How can an antibody grip a surface that mixes acidic side chains with tyrosines and leucine, much of it on loops? Charged and polar groups need partners to replace the water they lose, while nonpolar patches need a close fit. The target here is Immunity protein 22 from Pseudomonadota, possibly a single domain of it, and the binder is an antibody Fv.

Target: MNKIDYSDDDDFYDQGFEHKGFVSIWIGLSNDKTDMDIDVLQNLCGVGYYELNNQEINHLDFGLVPIDFLIKDLSYSDTFVDHFMHYSRLKGIDHGRWIIAQYDFKYDPLKIKRPIQNDPIFIGYFHYLTME

Starting design: VH: QVQLQQSGAELARPGASVKLSCKATGYTYSKQYDQWVKQRPGQGMEWIGAINLSNGVKRYTQKFKGKATLTADKSSSTAFMQLRSLASEDSAVYYCARQLKYKLKIEEEYWGQGTTLTVSS VL: QAVVTQESALTTSPGETVTLTCRSSTGAVTEGHTVNWVQEKPDHLFTGLIGGTTNRFPGVPARFSGSLIGDKAALTITGAQTEDEAIYFCALDFRGVSVFGGGTKLTVL

Modelled complex:
Amino acid sequence: MNKIDYSDDDDFYDQGFEHKGFVSIWIGLSNDKTDMDIDVLQNLCGVGYYELNNQEINHLDFGLVPIDFLIKDLSYSDTFVDHFMHYSRLKGIDHGRWIIAQYDFKYDPLKIKRPIQNDPIFIGYFHYLTME
Amino acid sequence: QVQLQQSGAELARPGASVKLSCKATGYTYSKQYDQWVKQRPGQGMEWIGAINLSNGVKRYTQKFKGKATLTADKSSSTAFMQLRSLASEDSAVYYCARQLKYKLKIEEEYWGQGTTLTVSS
Amino acid sequence: QAVVTQESALTTSPGETVTLTCRSSTGAVTEGHTVNWVQEKPDHLFTGLIGGTTNRFPGVPARFSGSLIGDKAALTITGAQTEDEAIYFCALDFRGVSVFGGGTKLTVL
């Protein structure tokens, strides 16, 4: 895949997605490995800037696994897993190969001005709590 | 205790490339972020870029785009920085700094001993 | 491009409280800048002190604290010691790109 550099777009730093206390979650279904030289959010989801240190990704192996196995080791997942599982089921997503979480981020695909790929699938954004 | 071991001093000619390494030892697991810093006498500290070892995503200061390329080997906790098209202004000491993250918080930070690069004609 | 500015030098005495500051050319320093503080001692010995503006790293003496004061970031050394004589750098994050200040040389006499 050719990487397209959107850094000159007028909304690259100002899409309005930064939002403390929310986590945005995508599920990947394809065989593609997440460690390929691709920036998933920028290249596949139409995201401009995002805080690198607020991204978490997980995959257990190269097969499809139940999505609760993908989410369980994400930071603070015990505070949002029930809502995530509910919305994933509504979208018909029970299994996946990998998961990306972007913390302090409220993704809205309706605001995206760049191509959005069909995979990974955006599940939703969820409020999370840092108190354990 | 975590320690960062950087690769040894380099002597290079103008136009060459060099690949520096930074290996973390002495810990079990953590999400790791590696940062690279350039220091020249009288020039202070310049942040070059960073790489998330978990997913390979990178960020660079604009000045170093095209000059530096960051890569990592997650299994060995080793980060690499390649510098291309070397010139005299690339002569410096290069440091790596590794941040260990747990539950979205940077909990620890370690610095390597530095790698001296000398570019001579 | 953002410029991060620190005092070039400060002098203090053992037992005194000293505050080093870090300011941005772009305006007030906020929590979004994720301020880091690093100490450089002779022979290029770098030690991370503070990350995330206020979080002291393990092994760093409790006399070091990070904060935001007014429109600047601050590193406060409460009860300075002779071994604290060093150069102190701050670094600010600007949307994924970090910028170092010029460093403050702290002398403890």

Numbering runs sequentially along each chain, without an antibody numbering scheme. All structures are computed, and each gain or loss in binding is a model's assessment of the interface, not a measurement.

What happens with heavy-chain p.Asn52Asp in CDR-H2 and light-chain p.Gly96Ser in CDR-L3 together?

Prediction: The pair is favored by the calculation and becomes the working design. Heavy-chain Asp52 only grazes target Leu52, against which the asparagine packed. Light-chain Gly96 made a backbone hydrogen bond to target Tyr49, whereas serine bonds to Glu51 and the Leu52 backbone. The new hydroxyl may help, but neither change is tested alone.

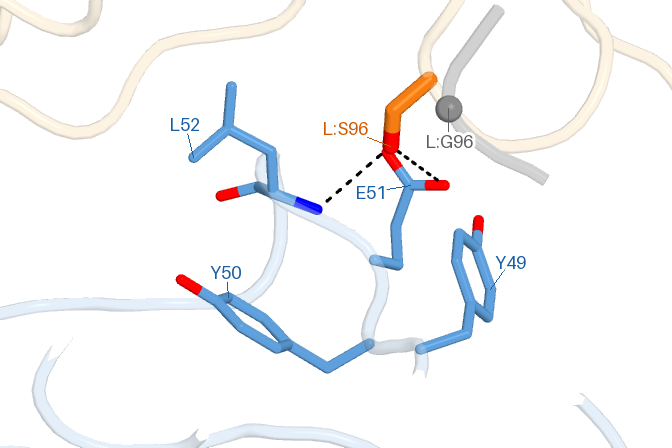
Light-chain p.Gly96Ser beside target Tyr49, Glu51 and Leu52, with the old side chain gray, the new one orange and target residues blue. These views use one predicted model apiece and draw its polar contacts as dashes; a bond that most other predictions lack is treated as absent in the text.

How does heavy-chain p.Val57Ala in CDR-H2 fare?

Prediction: It comes out ahead and is carried forward. Valine packed against target Leu52, while alanine merely brushes Asp39, Tyr50, Leu52 and Gln55. A smaller side chain may ease crowding, though the contacts alone do not explain the gain.

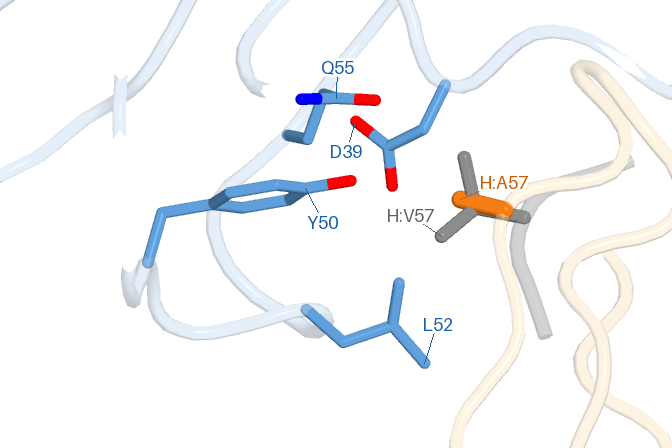
Heavy-chain p.Val57Ala with target Asp39, Tyr50, Leu52 and Gln55.

What follows from combining heavy-chain p.Leu53Val with light-chain p.Ser96Ala?

Prediction: The calculation disfavors this variant, so both changes are dropped. Heavy-chain position 53 loses its faint touch on target Met36. Light-chain Ala96 rests against target Tyr49 but lacks serine's bonds to Glu51 and the Leu52 backbone. Losing the hydroxyl plausibly outweighs a new salt bridge from light-chain Arg95 to target Glu18, although the two changes cannot be separated.

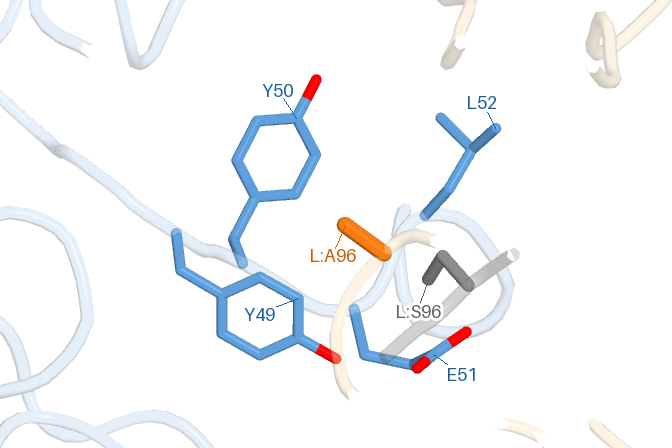
Light-chain p.Ser96Ala with target Tyr49, Glu51 and Leu52.

What is the effect of light-chain p.Arg95Ile in CDR-L3?

Prediction: It falls far behind and is discarded. Arginine lay against target Tyr13 and Tyr49; with isoleucine, the model cannot place the antibody reliably. A long, positive side chain probably suits these aromatic rings better than a short, branched one.

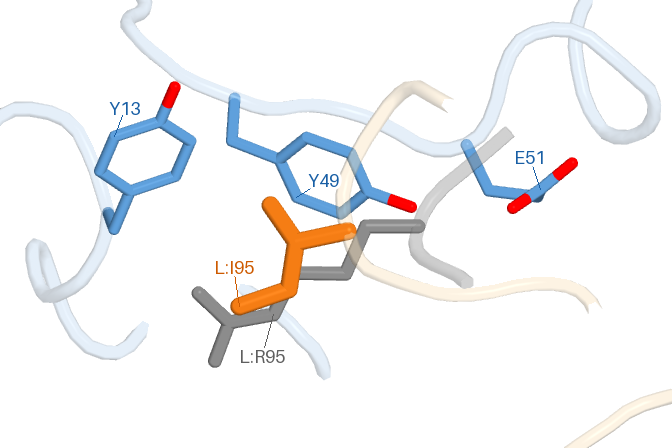
Light-chain p.Arg95Ile with target Tyr13, Tyr49 and Glu51.

Where does heavy-chain p.Leu104Met in CDR-H3 leave the design?

Prediction: The variant comes out behind, and leucine stays. Leucine packs against target Glu56, Tyr76 and Tyr103, while methionine exchanges Tyr76 for Asn54. Both are nonpolar, which suggests that shape matters here.

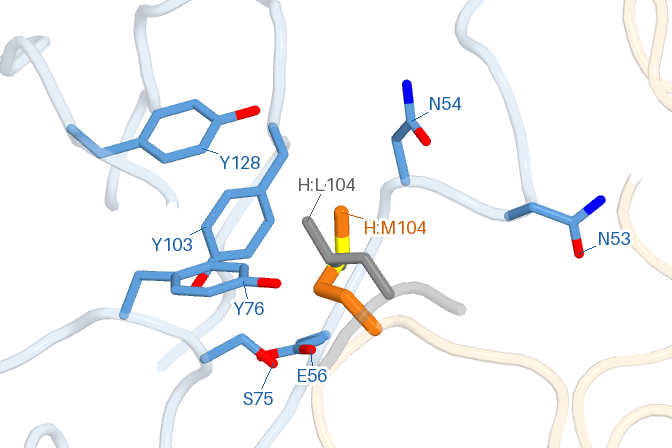
Heavy-chain p.Leu104Met with target Asn54, Glu56, Tyr76 and Tyr103.

How does the model respond to heavy-chain p.Arg59Pro in CDR-H2?

Prediction: Proline is strongly disfavored and is not kept. Arginine forms a salt bridge with target Asp39, bonds to the Tyr50 backbone and packs against Leu52. Proline, which cannot donate hydrogen bonds, holds no lasting contact. The antibody shifts, and heavy-chain Lys58 and Lys101 lose their bonds to the target backbone.

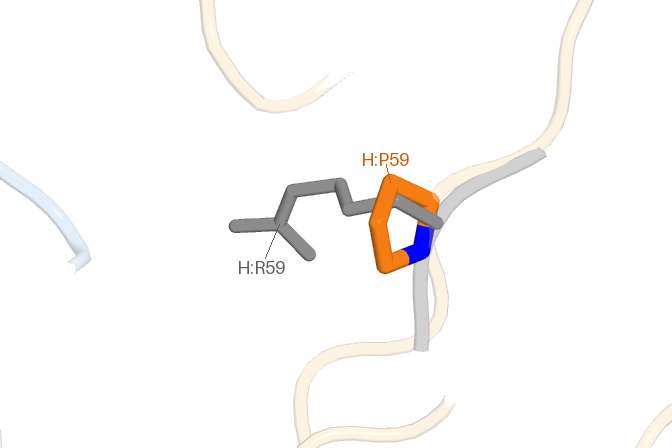
Heavy-chain p.Arg59Pro, with the old binder laid onto the new pose and no target residue near enough to draw.

What comes of heavy-chain p.Asp52Trp?

Prediction: Tryptophan comes out behind, so aspartate remains. Aspartate lightly touched target Met36 and Gln55, and the much larger ring only skims Gln55. Heavy-chain Leu104 also loses its packing on target Glu56, so the bulk may disturb the fit elsewhere.

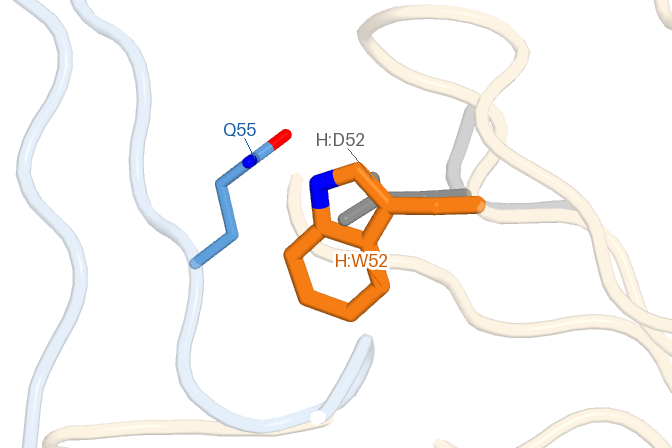
Heavy-chain p.Asp52Trp beside target Gln55.

What does heavy-chain p.Arg59Asp do?

Prediction: The calculation disfavors it heavily, and the working design stands. No dependable binding arrangement emerges. A short, negative side chain replaces the arginine that reached target Asp39, Tyr50 and Leu52, probably turning attraction to Asp39 into repulsion.

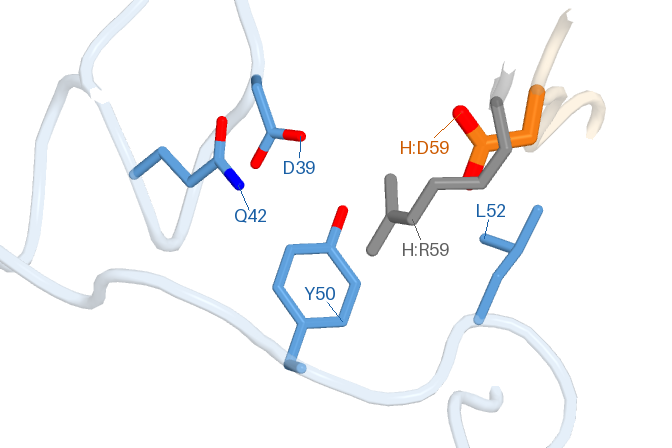
Heavy-chain p.Arg59Asp with target Asp39, Gln42, Tyr50 and Leu52.

And what about heavy-chain p.Arg59Tyr?

Prediction: This variant is disfavored and set aside. Tyrosine keeps the packing on target Leu52 and bonds to Gln55, but gives up Asp39 and the Tyr50 backbone as the antibody shifts. Retained packing may explain why it costs less than proline or aspartate.

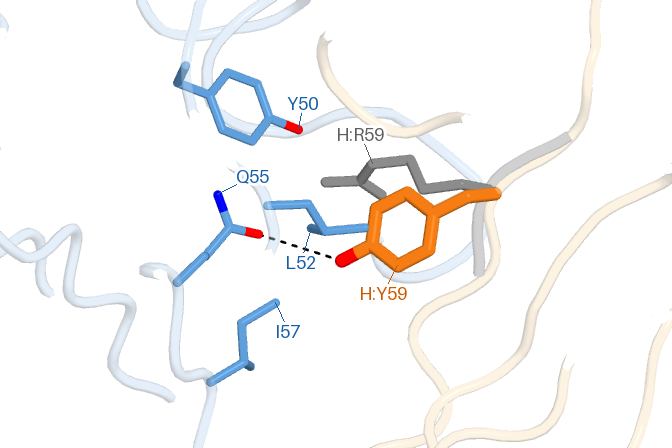
Heavy-chain p.Arg59Tyr with target Tyr50, Leu52, Gln55 and Ile57, the old binder laid onto the new pose.

What results from heavy-chain p.Asn55Ser in CDR-H2?

Prediction: Serine comes out ahead and joins the working design. Like asparagine, it bonds to target Gln55 and packs against Ile57, and its backbone now also bonds to Lys33. The shorter side chain may let the loop settle more snugly.

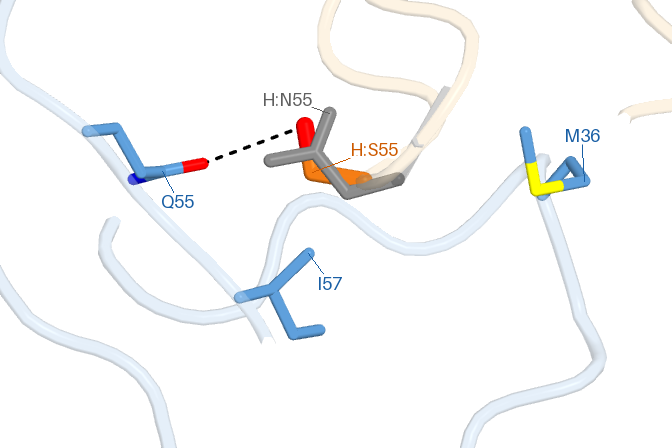
Heavy-chain p.Asn55Ser with target Met36, Gln55 and Ile57.

How does heavy-chain p.Leu104Lys compare?

Prediction: Lysine is disfavored, and leucine is retained. It keeps target Tyr103 and gains a salt bridge to Asp104 and a backbone bond to Ser75, but loses the packing on Glu56 and Tyr76. Neighboring heavy-chain Lys103 also loses a salt bridge to target Glu132. The new polar contacts apparently do not cover these losses.

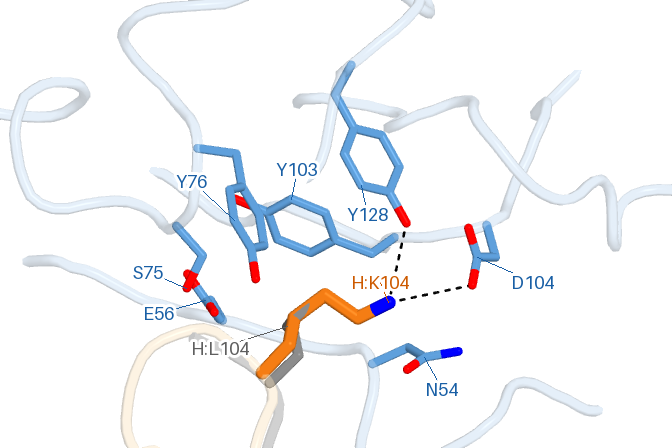
Heavy-chain p.Leu104Lys with target Glu56, Ser75, Tyr76, Tyr103 and Asp104.

What happens with heavy-chain p.Leu104Thr?

Prediction: It comes out behind and is not adopted. Threonine still meets target Tyr76 and Tyr103 but misses Glu56, and the bridge from heavy-chain Lys103 to target Glu132 again disappears. This smaller branched side chain seems to fill the space less well.

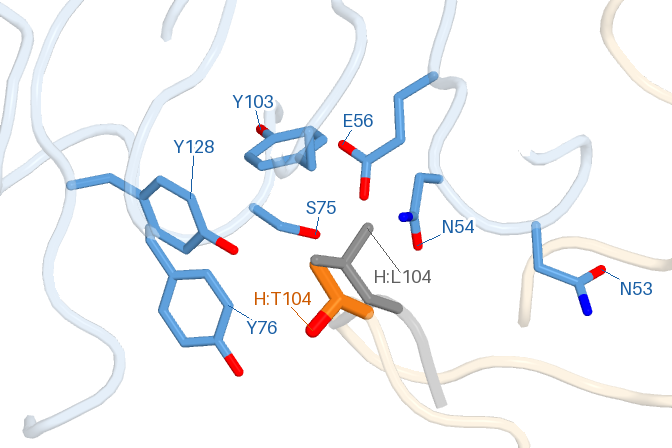
Heavy-chain p.Leu104Thr with target Glu56, Tyr76 and Tyr103.

How does heavy-chain p.Leu104Ser perform?

Prediction: Serine lands far behind and is dropped. A hydrogen bond to target Glu56 replaces all of leucine's packing, probably a poor exchange for contact with two aromatic rings.

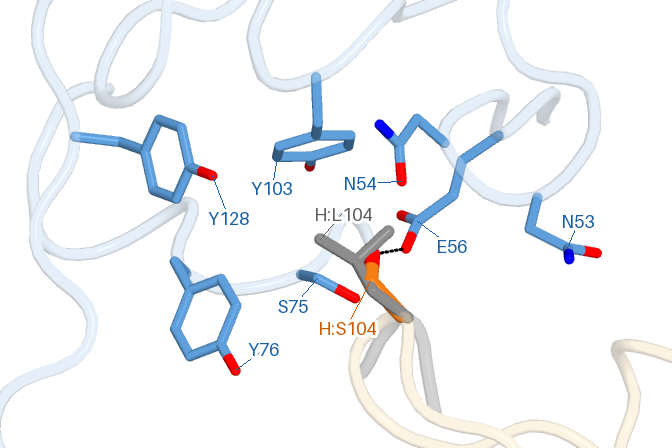
Heavy-chain p.Leu104Ser with target Glu56, Tyr76 and Tyr103.

What is the effect of heavy-chain p.Leu104Gly?

Prediction: The calculation disfavors glycine, leaving leucine in place. With no side chain, it loses both tyrosine contacts and scarcely reaches target Glu56 and Ser75. The contacts do not explain why it suffers less than serine.

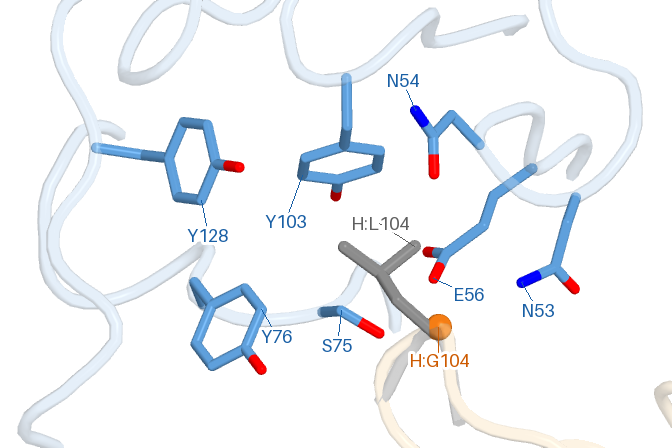
Heavy-chain p.Leu104Gly with target Glu56, Ser75, Tyr76 and Tyr103.

What follows from heavy-chain p.Lys103Ile in CDR-H3?

Prediction: It is disfavored by a wide margin, so lysine stays. Isoleucine preserves the packing and backbone bond with target Tyr76 and adds Asn54, Glu56, Ser75 and Tyr103, but cannot form the Glu132 salt bridge. Heavy-chain Leu104 loses both tyrosines, and light-chain Asp93 sits near the similarly charged target Glu51. Isoleucine seems to compete for its neighbor's place while removing a useful charge.

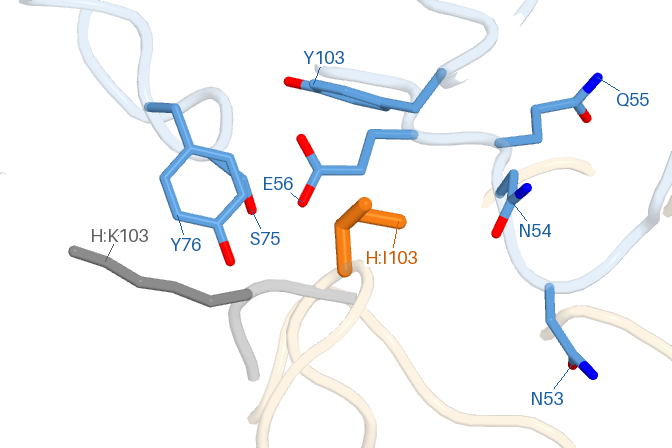
Heavy-chain p.Lys103Ile with target Asn54, Glu56, Ser75, Tyr76 and Tyr103.

How do heavy-chain p.Ser55Asn and p.Gly56Ala fare together?

Prediction: The pair comes out behind, and neither change is kept. Asparagine retains target Gln55 and Ile57 but loses the backbone bond to Lys33, while alanine packs against Met36, which glycine hardly touched. The loss agrees with the earlier preference for serine, but alanine's own effect is unresolved.

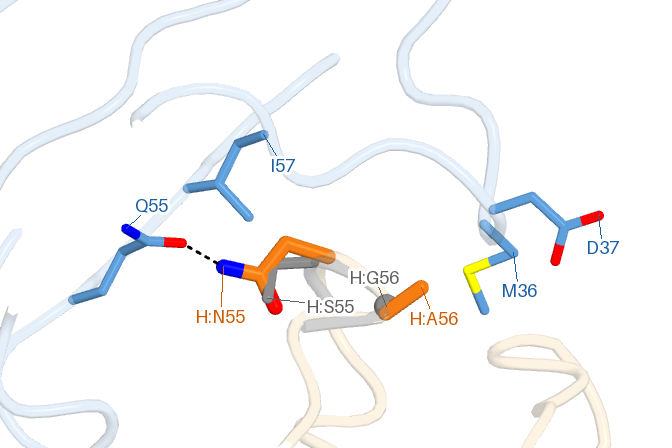
Heavy-chain p.Ser55Asn and p.Gly56Ala with target Met36, Asp37, Gln55 and Ile57.

The best design overall carries heavy-chain p.Asn52Asp, p.Asn55Ser and p.Val57Ala with light-chain p.Gly96Ser. It comes out far ahead of the start in the prediction, with a confidently modelled interface.

Final design: VH: QVQLQQSGAELARPGASVKLSCKATGYTYSKQYDQWVKQRPGQGMEWIGAIDLSSGAKRYTQKFKGKATLTADKSSSTAFMQLRSLASEDSAVYYCARQLKYKLKIEEEYWGQGTTLTVSS VL: QAVVTQESALTTSPGETVTLTCRSSTGAVTEGHTVNWVQEKPDHLFTGLIGGTTNRFPGVPARFSGSLIGDKAALTITGAQTEDEAIYFCALDFRSVSVFGGGTKLTVL

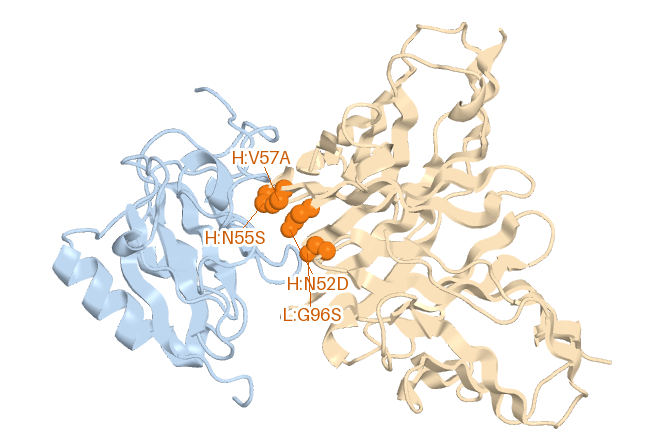
The final complex, with the target pale blue, the binder pale orange and side chains that differ from the start as orange spheres.

What does this target want from a binder? The predictions favor long, positive side chains at three positions: heavy-chain Arg59 at target Tyr50 and Leu52, heavy-chain Lys103 at target Tyr76 and Glu132, and light-chain Arg95 against target Tyr13 and Tyr49. The Arg59 bridge to target Asp39 is absent from the final model, so charge may be only part of its value. At heavy-chain position 104, leucine is preferred to every alternative tried, packing against target Glu56, Tyr76 and Tyr103.

Around these anchors, the calculation favors small residues: heavy-chain Ser55 and Ala57 and, less certainly, light-chain Ser96 bonding to target Tyr49, Glu51 and Leu52. It argues against replacing those arginines or that lysine, putting tryptophan at heavy-chain position 52, or trading the leucine's packing for polar contacts.